# A minibinder against the Corynebacterium LppP/LprE lipoprotein

The starting design is a 65-residue minibinder that lays its second and fourth helices across a loop-rich face of the LppP/LprE lipoprotein from Corynebacterium. None of these binders has been made or tested, so every structure and binding effect is a prediction.

The target sequence, possibly a single domain, is: MAPAATSTTKEDTDTQQDETPSTSAAREEKTTRPVPPNVLLDDEEPAPKTEAAPEPDTSCGSGDAQSAFAQGVSQVPLWGTIGWELFDPSGYDPCASLSWETLMVEGGSSSSPFHIMLFNHGEYLGTATAKPYGFAPTIERVSDSEIAVTYHWPREGEGNANRSGTTDAGFRWDETQQKVIMSGDVPPTA

The starting binder is: QFYFLNLPDGDPNTYMRYFMQILDYFADGDNSDEAREMYEYLRDILREKYSDEDIEAIEDFFLGR

In silico complex, binder last:
């Protein structure tokens, strides 16, 4: 019986709302006294800020993660005769110099083979490694052009669910060479 | 207890997913008689589409061989 969970309500009322609203934010972002104008508007109505215009996305590809997977997956070599399904689209970003999507072999599980598709501004570049590796990798963005990948594998004597082995790799888009540069290692495999 | 009554008639990818799930159970040390019966059943079905070499590669991959 655990319905008596304590909620974290105190943080929920962060009142910098606004709306920005403004911030409003004000109370939001802005309550300091040196500003004579009535900038707070509700505590932050922003502001009236006009947007600076950084350039908007001059290098973004079109389409979403599913369409990028669909257009690229035919270039991923089969595993034996078995194809690939999209496992995790969350790393796709058509505006980034490097982004990714994780594939799992069709019919697979978290222990089965995985591949990582890589993209530059939405254009498919190939898989991060020539071979797939078992177990879903953990992937984190390091920068617009670089990701860190942790592969997982069972040490001797471990079952697949208790795997504790890790191997770290990095992948970085090199604009001068127009290719991805790998650092680190690939996991041990059969 | 592992029940087979809800195993759908499916395409080969559906049977492969169940096969890989059972291999995961074996790799984690689960070895009930019911899981072994399902393993043999699915393996026989998969041999109608996949070569023995593909099936053995899957088994080797999941069982760390």
């Amino acid at each position: 019986m655990a319905p008596a969970a304590t909620s974290t309500t105190k943080e929920d009322t962060d009142t910098q709302q606004d709306e920005t609203p403004s911030t409003s934010a004000a109370r939001e972002e802005k309550t300091t006294r040196p500003v004579p104008p009535n900038v707070l508007l509700d505590d932050e109505e922003p502001a009236p800020k006009t947007e600076a215009a950084p350039e908007p996305d001059t290098s973004c590809g079109s389409g979403d993660a599913q369409s990028a997977f669909a257009q690229g997956v035919s270039q991923v070599p089969l595993w034996g005769t078995i194809g690939w399904e999209l496992f995790d689209p969350s790393g796709y970003d058509p505006c980034a110099s490097l982004s990714w999507e994780t594939l799992m072999v069709e019919g697979g599980s978290s222990s089965s083979p995985f591949h990582i598709m890589l993209f530059n501004h939405g254009e498919y570049l190939g898989t991060a490694t020539a071979k797939p590796y078992g177990f879903a990798p953990t992937i984190e963005r390091v920068s617009d052009s670089e990701i860190a990948v942790t592969y997982h594998w069972p040490r001797e004597g471990e079952g697949n669910a208790n795997r504790s082995g890790t191997t770290d790799a990095g992948f970085r888009w090199d604009e001068t060479q127009q290719k991805v540069i790998m650092s680190g290692d690939v996991p041990p495999t059969a | 207890q592992f029940y087979f009554l809800n195993l759908p008639d499916g395409d080969p990818n559906t049977y492969m997913r169940y096969f890989m799930q059972i291999l995961d159970y074996f790799a984690d040390g689960d070895n009930s008689d019911e899981a072994r019966e399902m393993y043999e059943y699915l393996r026989d079905i998969l041999r109608e589409k996949y070569s023995d070499e593909d099936i053995e590669a899957i088994e080797d991959f999941f069982l760390g061989r």

Along binder helix 2, Asn13 rests on target Glu106, Arg17 forms a salt bridge with Glu85 and a hydrogen bond to the Gly108 backbone, and Met20 covers Gly108. Binder Asp24 hydrogen-bonds to target Ser111 and Asn160, and Asp28 to the backbone of Asn160 and Ala161.

From helix 4, Ile58 and Phe61 meet target Trp79, and Phe62 lies over Ser111 and Ser112. Tyr50, in a binder loop, leans on target Ile82. Throughout, residues numbered up to 65 are the binder's, and higher numbers are the target's.

## p.Asn13Lys/p.Arg17Lys

Computed against the start, p.Asn13Lys/p.Arg17Lys is about flat for binding. Lys13 gains a salt bridge to target Glu106, while Lys17 stays on Gly107 but loses arginine's links to Glu85 and Gly108. Gain and loss may cancel, and the start remains the working design.

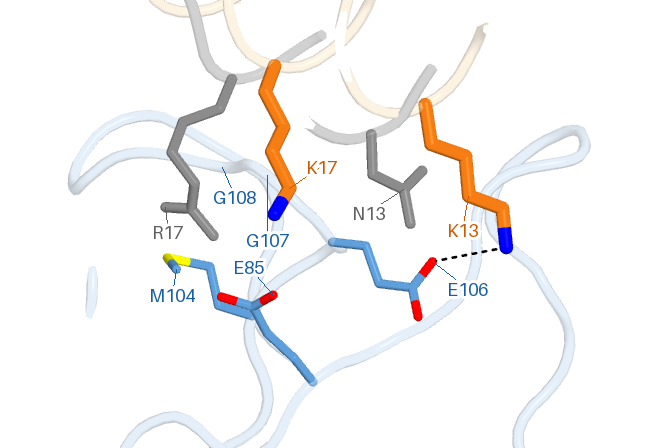
The p.Asn13Lys/p.Arg17Lys sites, with old side chains gray, new ones orange and target residues, including Glu85, Glu106 and Gly108, blue. Here and below, any dashes link polar atoms that lie close in one sampled model; the text goes by what most predictions agree on, which may be fewer bonds.

## p.Asp54Glu/p.Ile58Val/p.Phe61Pro

With p.Asp54Glu/p.Ile58Val/p.Phe61Pro, predicted binding worsens. Ile58 and Phe61 normally share target Trp79, but this mutant cannot be placed reliably. Proline removes an aromatic ring and probably distorts helix 4, although its effect is not separated from the others.

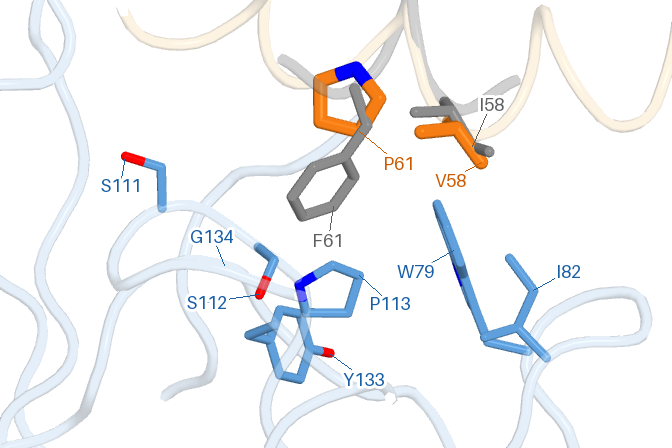
The p.Ile58Val/p.Phe61Pro sites, laid onto the earlier pose beside target Trp79, Ile82 and Pro113.

## p.Arg17Ser/p.Ile58Trp/p.Phe61Thr

Consider p.Arg17Ser/p.Ile58Trp/p.Phe61Thr, which is expected to weaken binding. No dependable pose emerges. Serine is probably too short to reach target Glu85, threonine offers Trp79 less surface than phenylalanine, and tryptophan may crowd that patch.

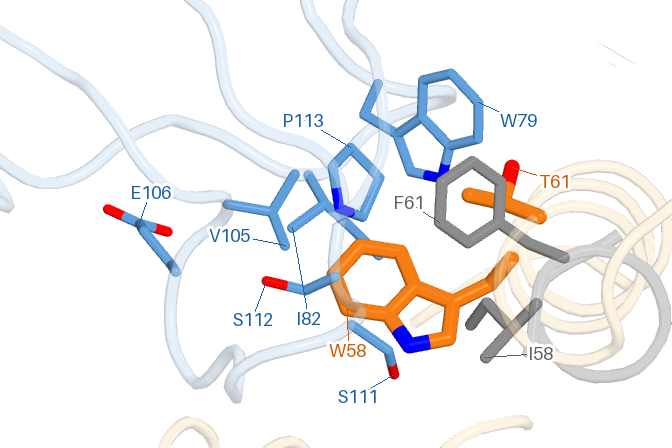
The p.Ile58Trp/p.Phe61Thr sites near target Trp79, Ile82 and Pro113.

## p.Ala27Met/p.Leu63Phe

Against the working design, p.Ala27Met/p.Leu63Phe computes as strongly positive for binding. Where alanine only grazes target Gly159 and Asn160, the longer Met27 settles on Asn160, and elsewhere Asp54 picks up packing against Ile82. Phe63, like the leucine before it, has no lasting target contact, so the interface only partly explains so large a gain. Both replacements are carried forward.

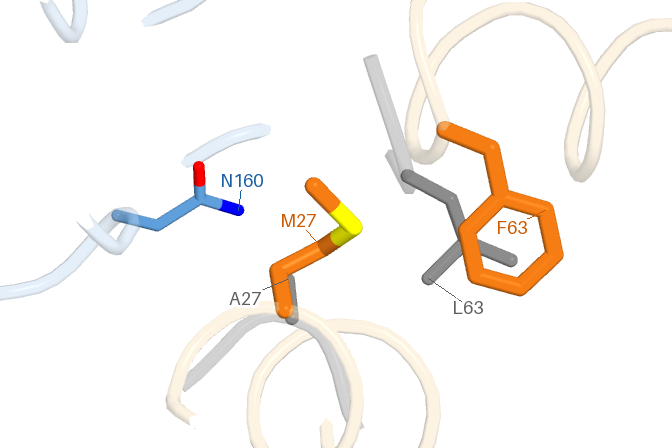
The p.Ala27Met/p.Leu63Phe sites, with target Asn160.

## p.Met20Phe/p.Met27Ala

For p.Met20Phe/p.Met27Ala, the predicted consequence is weaker binding. Phe20 extends methionine's footprint to target Val105 and Ser109, but Ala27 gives up the packing on Asn160, and Phe62 comes off Ser112. The reversion, the bulkier ring or both could be responsible, and neither is kept.

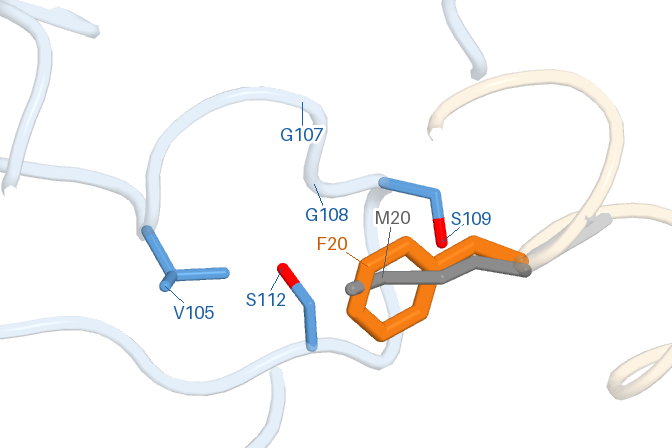
The p.Met20Phe site by target Val105, Gly108 and Ser112, with the old binder laid onto the new pose.

## p.Met20Ser/p.Asp24Gln

Take p.Met20Ser/p.Asp24Gln, which greatly worsens modelled binding. In the working design, Met20 covers target Gly107, Gly108 and Ser112, while Asp24 hydrogen-bonds to Ser109, Ser111 and Asn160. The mutant's placement is uncertain, but it plausibly misses both that cover and a compact carboxylate suited to hydroxyl and amide donors.

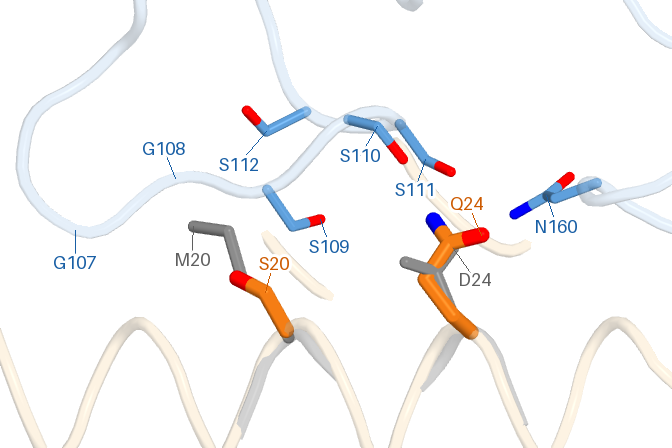
The p.Met20Ser/p.Asp24Gln sites, superposed on the earlier pose near target Gly108, Ser111 and Asn160.

## p.Arg17Pro/p.Phe61Thr

The computed effect of p.Arg17Pro/p.Phe61Thr on binding is strongly negative, and no trustworthy pose remains. Proline cannot reproduce Arg17's salt bridge to target Glu85 and may bend helix 2. Threonine is unlikely to span Trp79, Ser112, Pro113 and Gly134 as Phe61 does, so both helices may suffer.

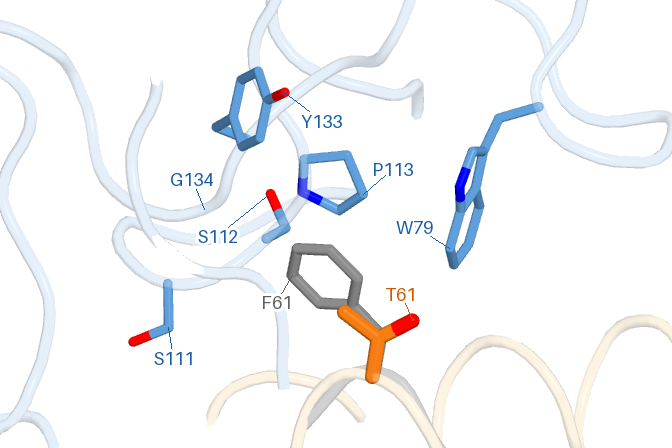
The p.Phe61Thr site, laid onto the earlier pose among target Trp79, Pro113 and Gly134.

## p.Asp24Ala/p.Asp28Glu

With p.Asp24Ala/p.Asp28Glu, predicted binding falls sharply. Alanine cannot make Asp24's side-chain hydrogen bonds. Glutamate keeps Asp28's charge, but its extra methylene may carry the carboxylate past the target backbone at Asn160 and Ala161. Without a settled pose, this remains inference.

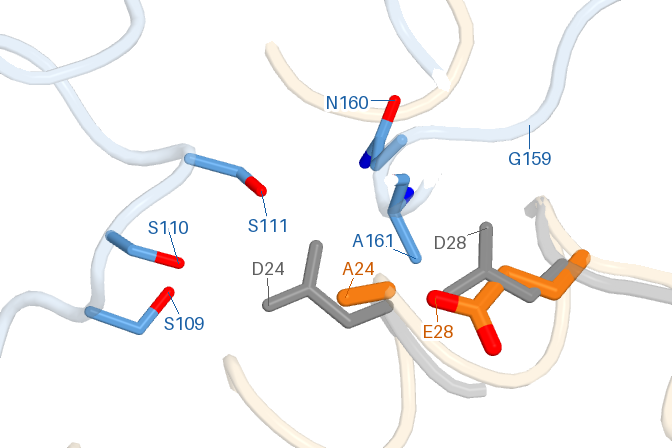
The p.Asp24Ala/p.Asp28Glu sites, overlaid on the earlier pose by target Ser111, Asn160 and Ala161.

## p.Asn13His/p.Asp28Leu/p.Asp54Pro

Consider p.Asn13His/p.Asp28Leu/p.Asp54Pro, which is expected to bind far more weakly. The working design has Asn13 against target Glu106 and Gly107, Asp28 bonded to Asn160 and Ala161, and Asp54 bonded to Thr81. Neither leucine nor proline has a side chain that accepts hydrogen bonds, which may be why the mutant finds no convincing position.

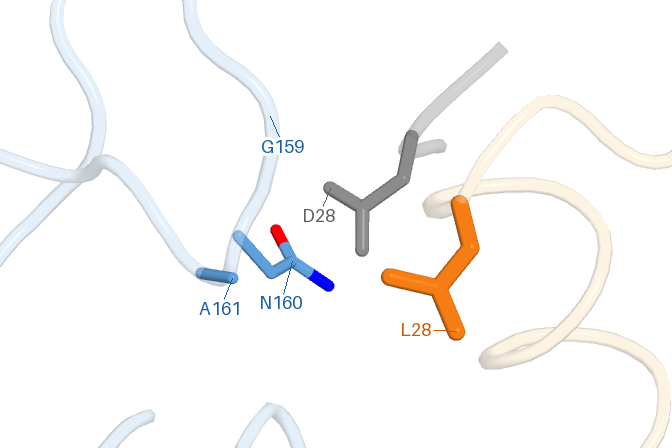
The p.Asp28Leu site beside target Gly159, Asn160 and Ala161.

## p.Met16His/p.Asp54Lys

Computed against the working design, p.Met16His/p.Asp54Lys is heavily unfavorable for binding, and its docking is unresolved. Histidine may fit target Gly107 less well than flexible Met16. Lysine puts a long hydrogen-bond donor where a short acceptor meets Thr81, which probably disrupts that pairing.

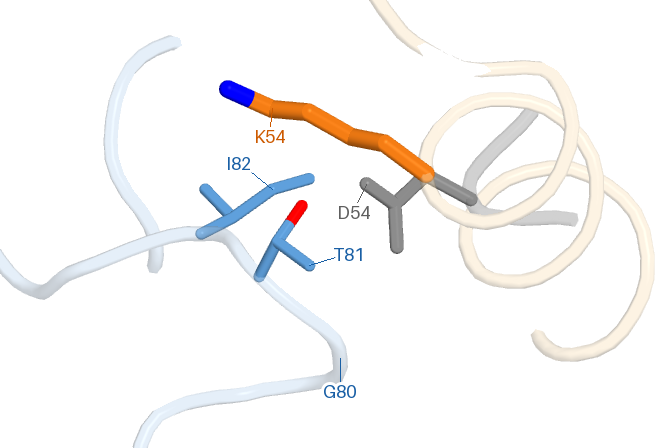
The p.Asp54Lys site beside target Gly80, Thr81 and Ile82.

## p.Asn13Lys/p.Met20His/p.Ile58Val

With p.Asn13Lys/p.Met20His/p.Ile58Val, predicted binding roughly holds. Lys13 adds a salt bridge to target Glu85, His20 hydrogen-bonds to Ser112, and Ala57 now meets Trp79. Against that, the shorter Val58 loses Ile82 and Phe62 loses Ser112. The exchanges seem to balance, and the working design is unchanged.

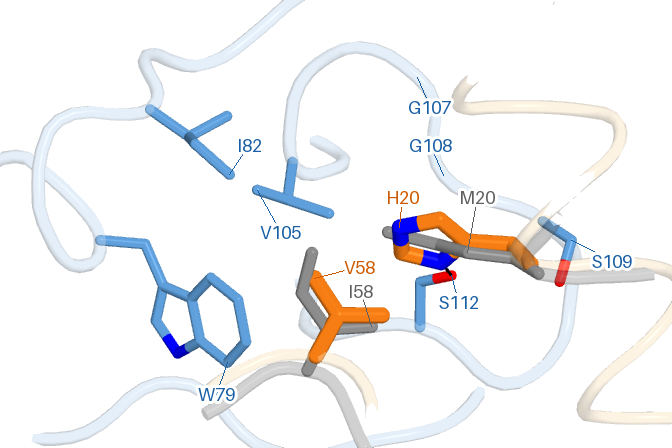
The p.Met20His/p.Ile58Val sites, with target Trp79, Ile82 and Ser112.

## p.Asn13Lys/p.Ala57Leu

Take p.Asn13Lys/p.Ala57Leu, which greatly improves modelled binding. Lys13 keeps asparagine's packing on target Glu106 and Gly107 and adds a salt bridge to Glu85. Leu57 lays a hydrophobic side chain against Trp79, which alanine hardly reaches. Met20 also gains contact with Val105, and Asp28 packs against Asn160.

Lys13 appears in earlier neutral mutants, which makes it tempting to credit leucine, but neither replacement is tried alone. Both enter the working design.

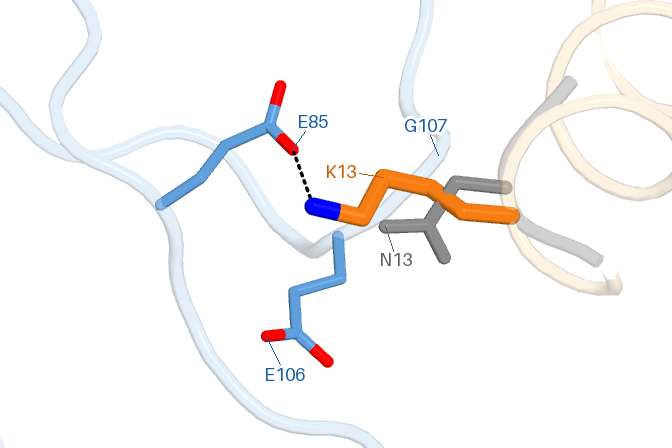
The p.Asn13Lys site near target Glu85, Glu106 and Gly107.

## p.Tyr50Phe/p.Asp54Ala

Relative to that design, p.Tyr50Phe/p.Asp54Ala computes as strongly negative for binding. Phe50 no longer holds target Ile82, and Ala54 merely brushes Thr81, without aspartate's hydrogen bonds or its packing on Ile82. Lys13 also leaves Gly107. New hydrogen bonds from Met20 to Ser109 and from Asp24 to Ser110 do not compensate, suggesting that the grip on the Thr81 loop matters.

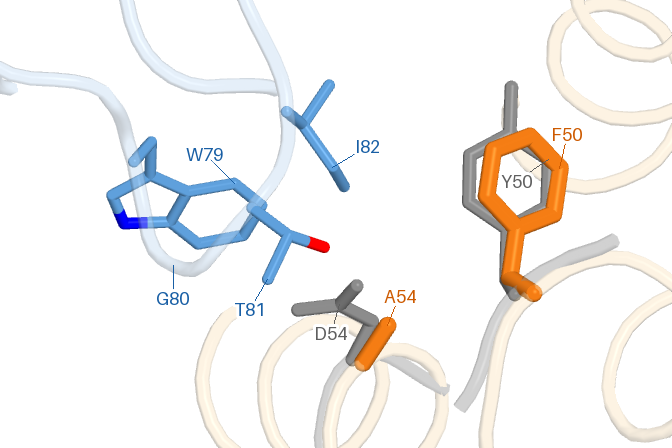
The p.Tyr50Phe/p.Asp54Ala sites along target Trp79 to Ile82.

## p.Lys13Leu/p.Met27Gln/p.Leu57Ser

For p.Lys13Leu/p.Met27Gln/p.Leu57Ser, the prediction is much weaker binding. Leu13 retains target Glu106 but loses the Glu85 salt bridge, Ser57 scarcely reaches Trp79, and Arg17 loses its backbone hydrogen bond to Gly107. Gln27 does rest on Asn160, which Met27 by now only skims, so the damage more likely arises at 13 and 57. The mutant is set aside.

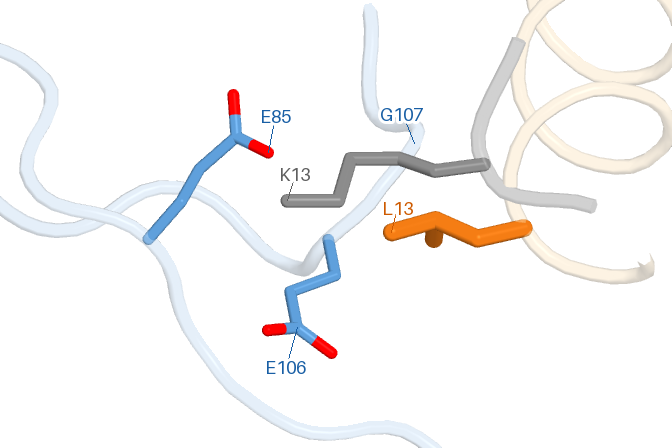
The p.Lys13Leu site near target Glu85, Glu106 and Gly107.

## p.Met20His/p.Ile58Val/p.Phe62Tyr

Consider p.Met20His/p.Ile58Val/p.Phe62Tyr, which is expected to improve binding. His20 stays on target Gly108 and trades Val105 for Ser112. Val58 keeps Trp79 but loses Ile82, Tyr62 keeps Ser111 but loses Ser112, and Asp24 drops its bond to Ser109. These contacts do not explain the gain, but all three replacements are kept.

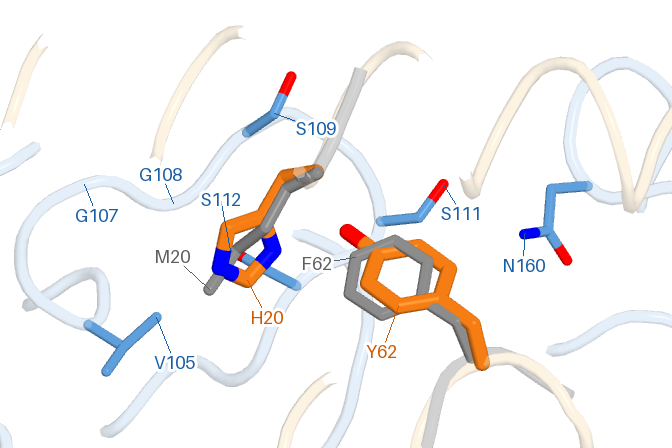
The p.Met20His/p.Phe62Tyr sites by target Gly108, Ser111 and Ser112.

## What the target wants

That last mutant is the best design overall, with a confidently modelled interface and far better predicted binding than the start. It carries p.Asn13Lys/p.Met20His/p.Ala27Met/p.Ala57Leu/p.Ile58Val/p.Phe62Tyr/p.Leu63Phe.

Its sequence is: QFYFLNLPDGDPKTYMRYFHQILDYFMDGDNSDEAREMYEYLRDILREKYSDEDIELVEDFYFGR

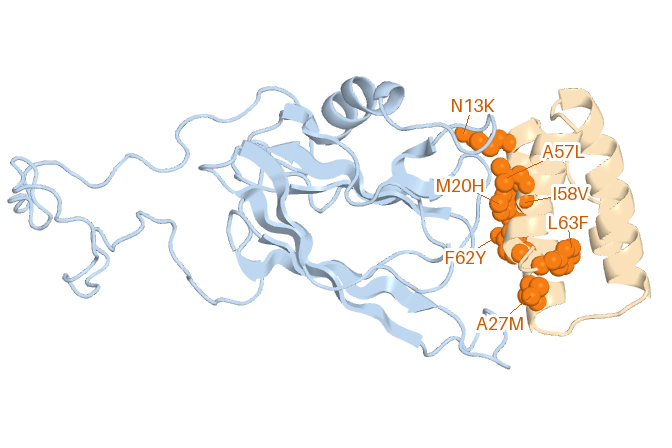
The final complex, with the target pale blue, the binder pale orange and side chains that differ from the start as orange spheres.

The predictions favor positive side chains facing target Glu85, namely Lys13 and Arg17, with Met16 and either methionine or histidine at 20 covering the Gly107 and Gly108 loop. They favor short carboxylates against the polar loops: Asp24 at Ser111 and Asn160, Asp28 at the Asn160 and Ala161 backbone, and Asp54 at Thr81. Around target Trp79 they favor hydrophobic packing from Leu57, isoleucine or valine at 58, and aromatic Phe61. Met27, Tyr62 and Phe63 accompany gains, though their individual roles are unclear.

The changes to avoid are proline in the contacting helices, loss of the Phe61 ring, replacement of those aspartates even by glutamate, and joint removal of the charge at 13 and the hydrophobic bulk at 57. Each occurs only in mutants with weaker predicted binding, although always alongside other replacements.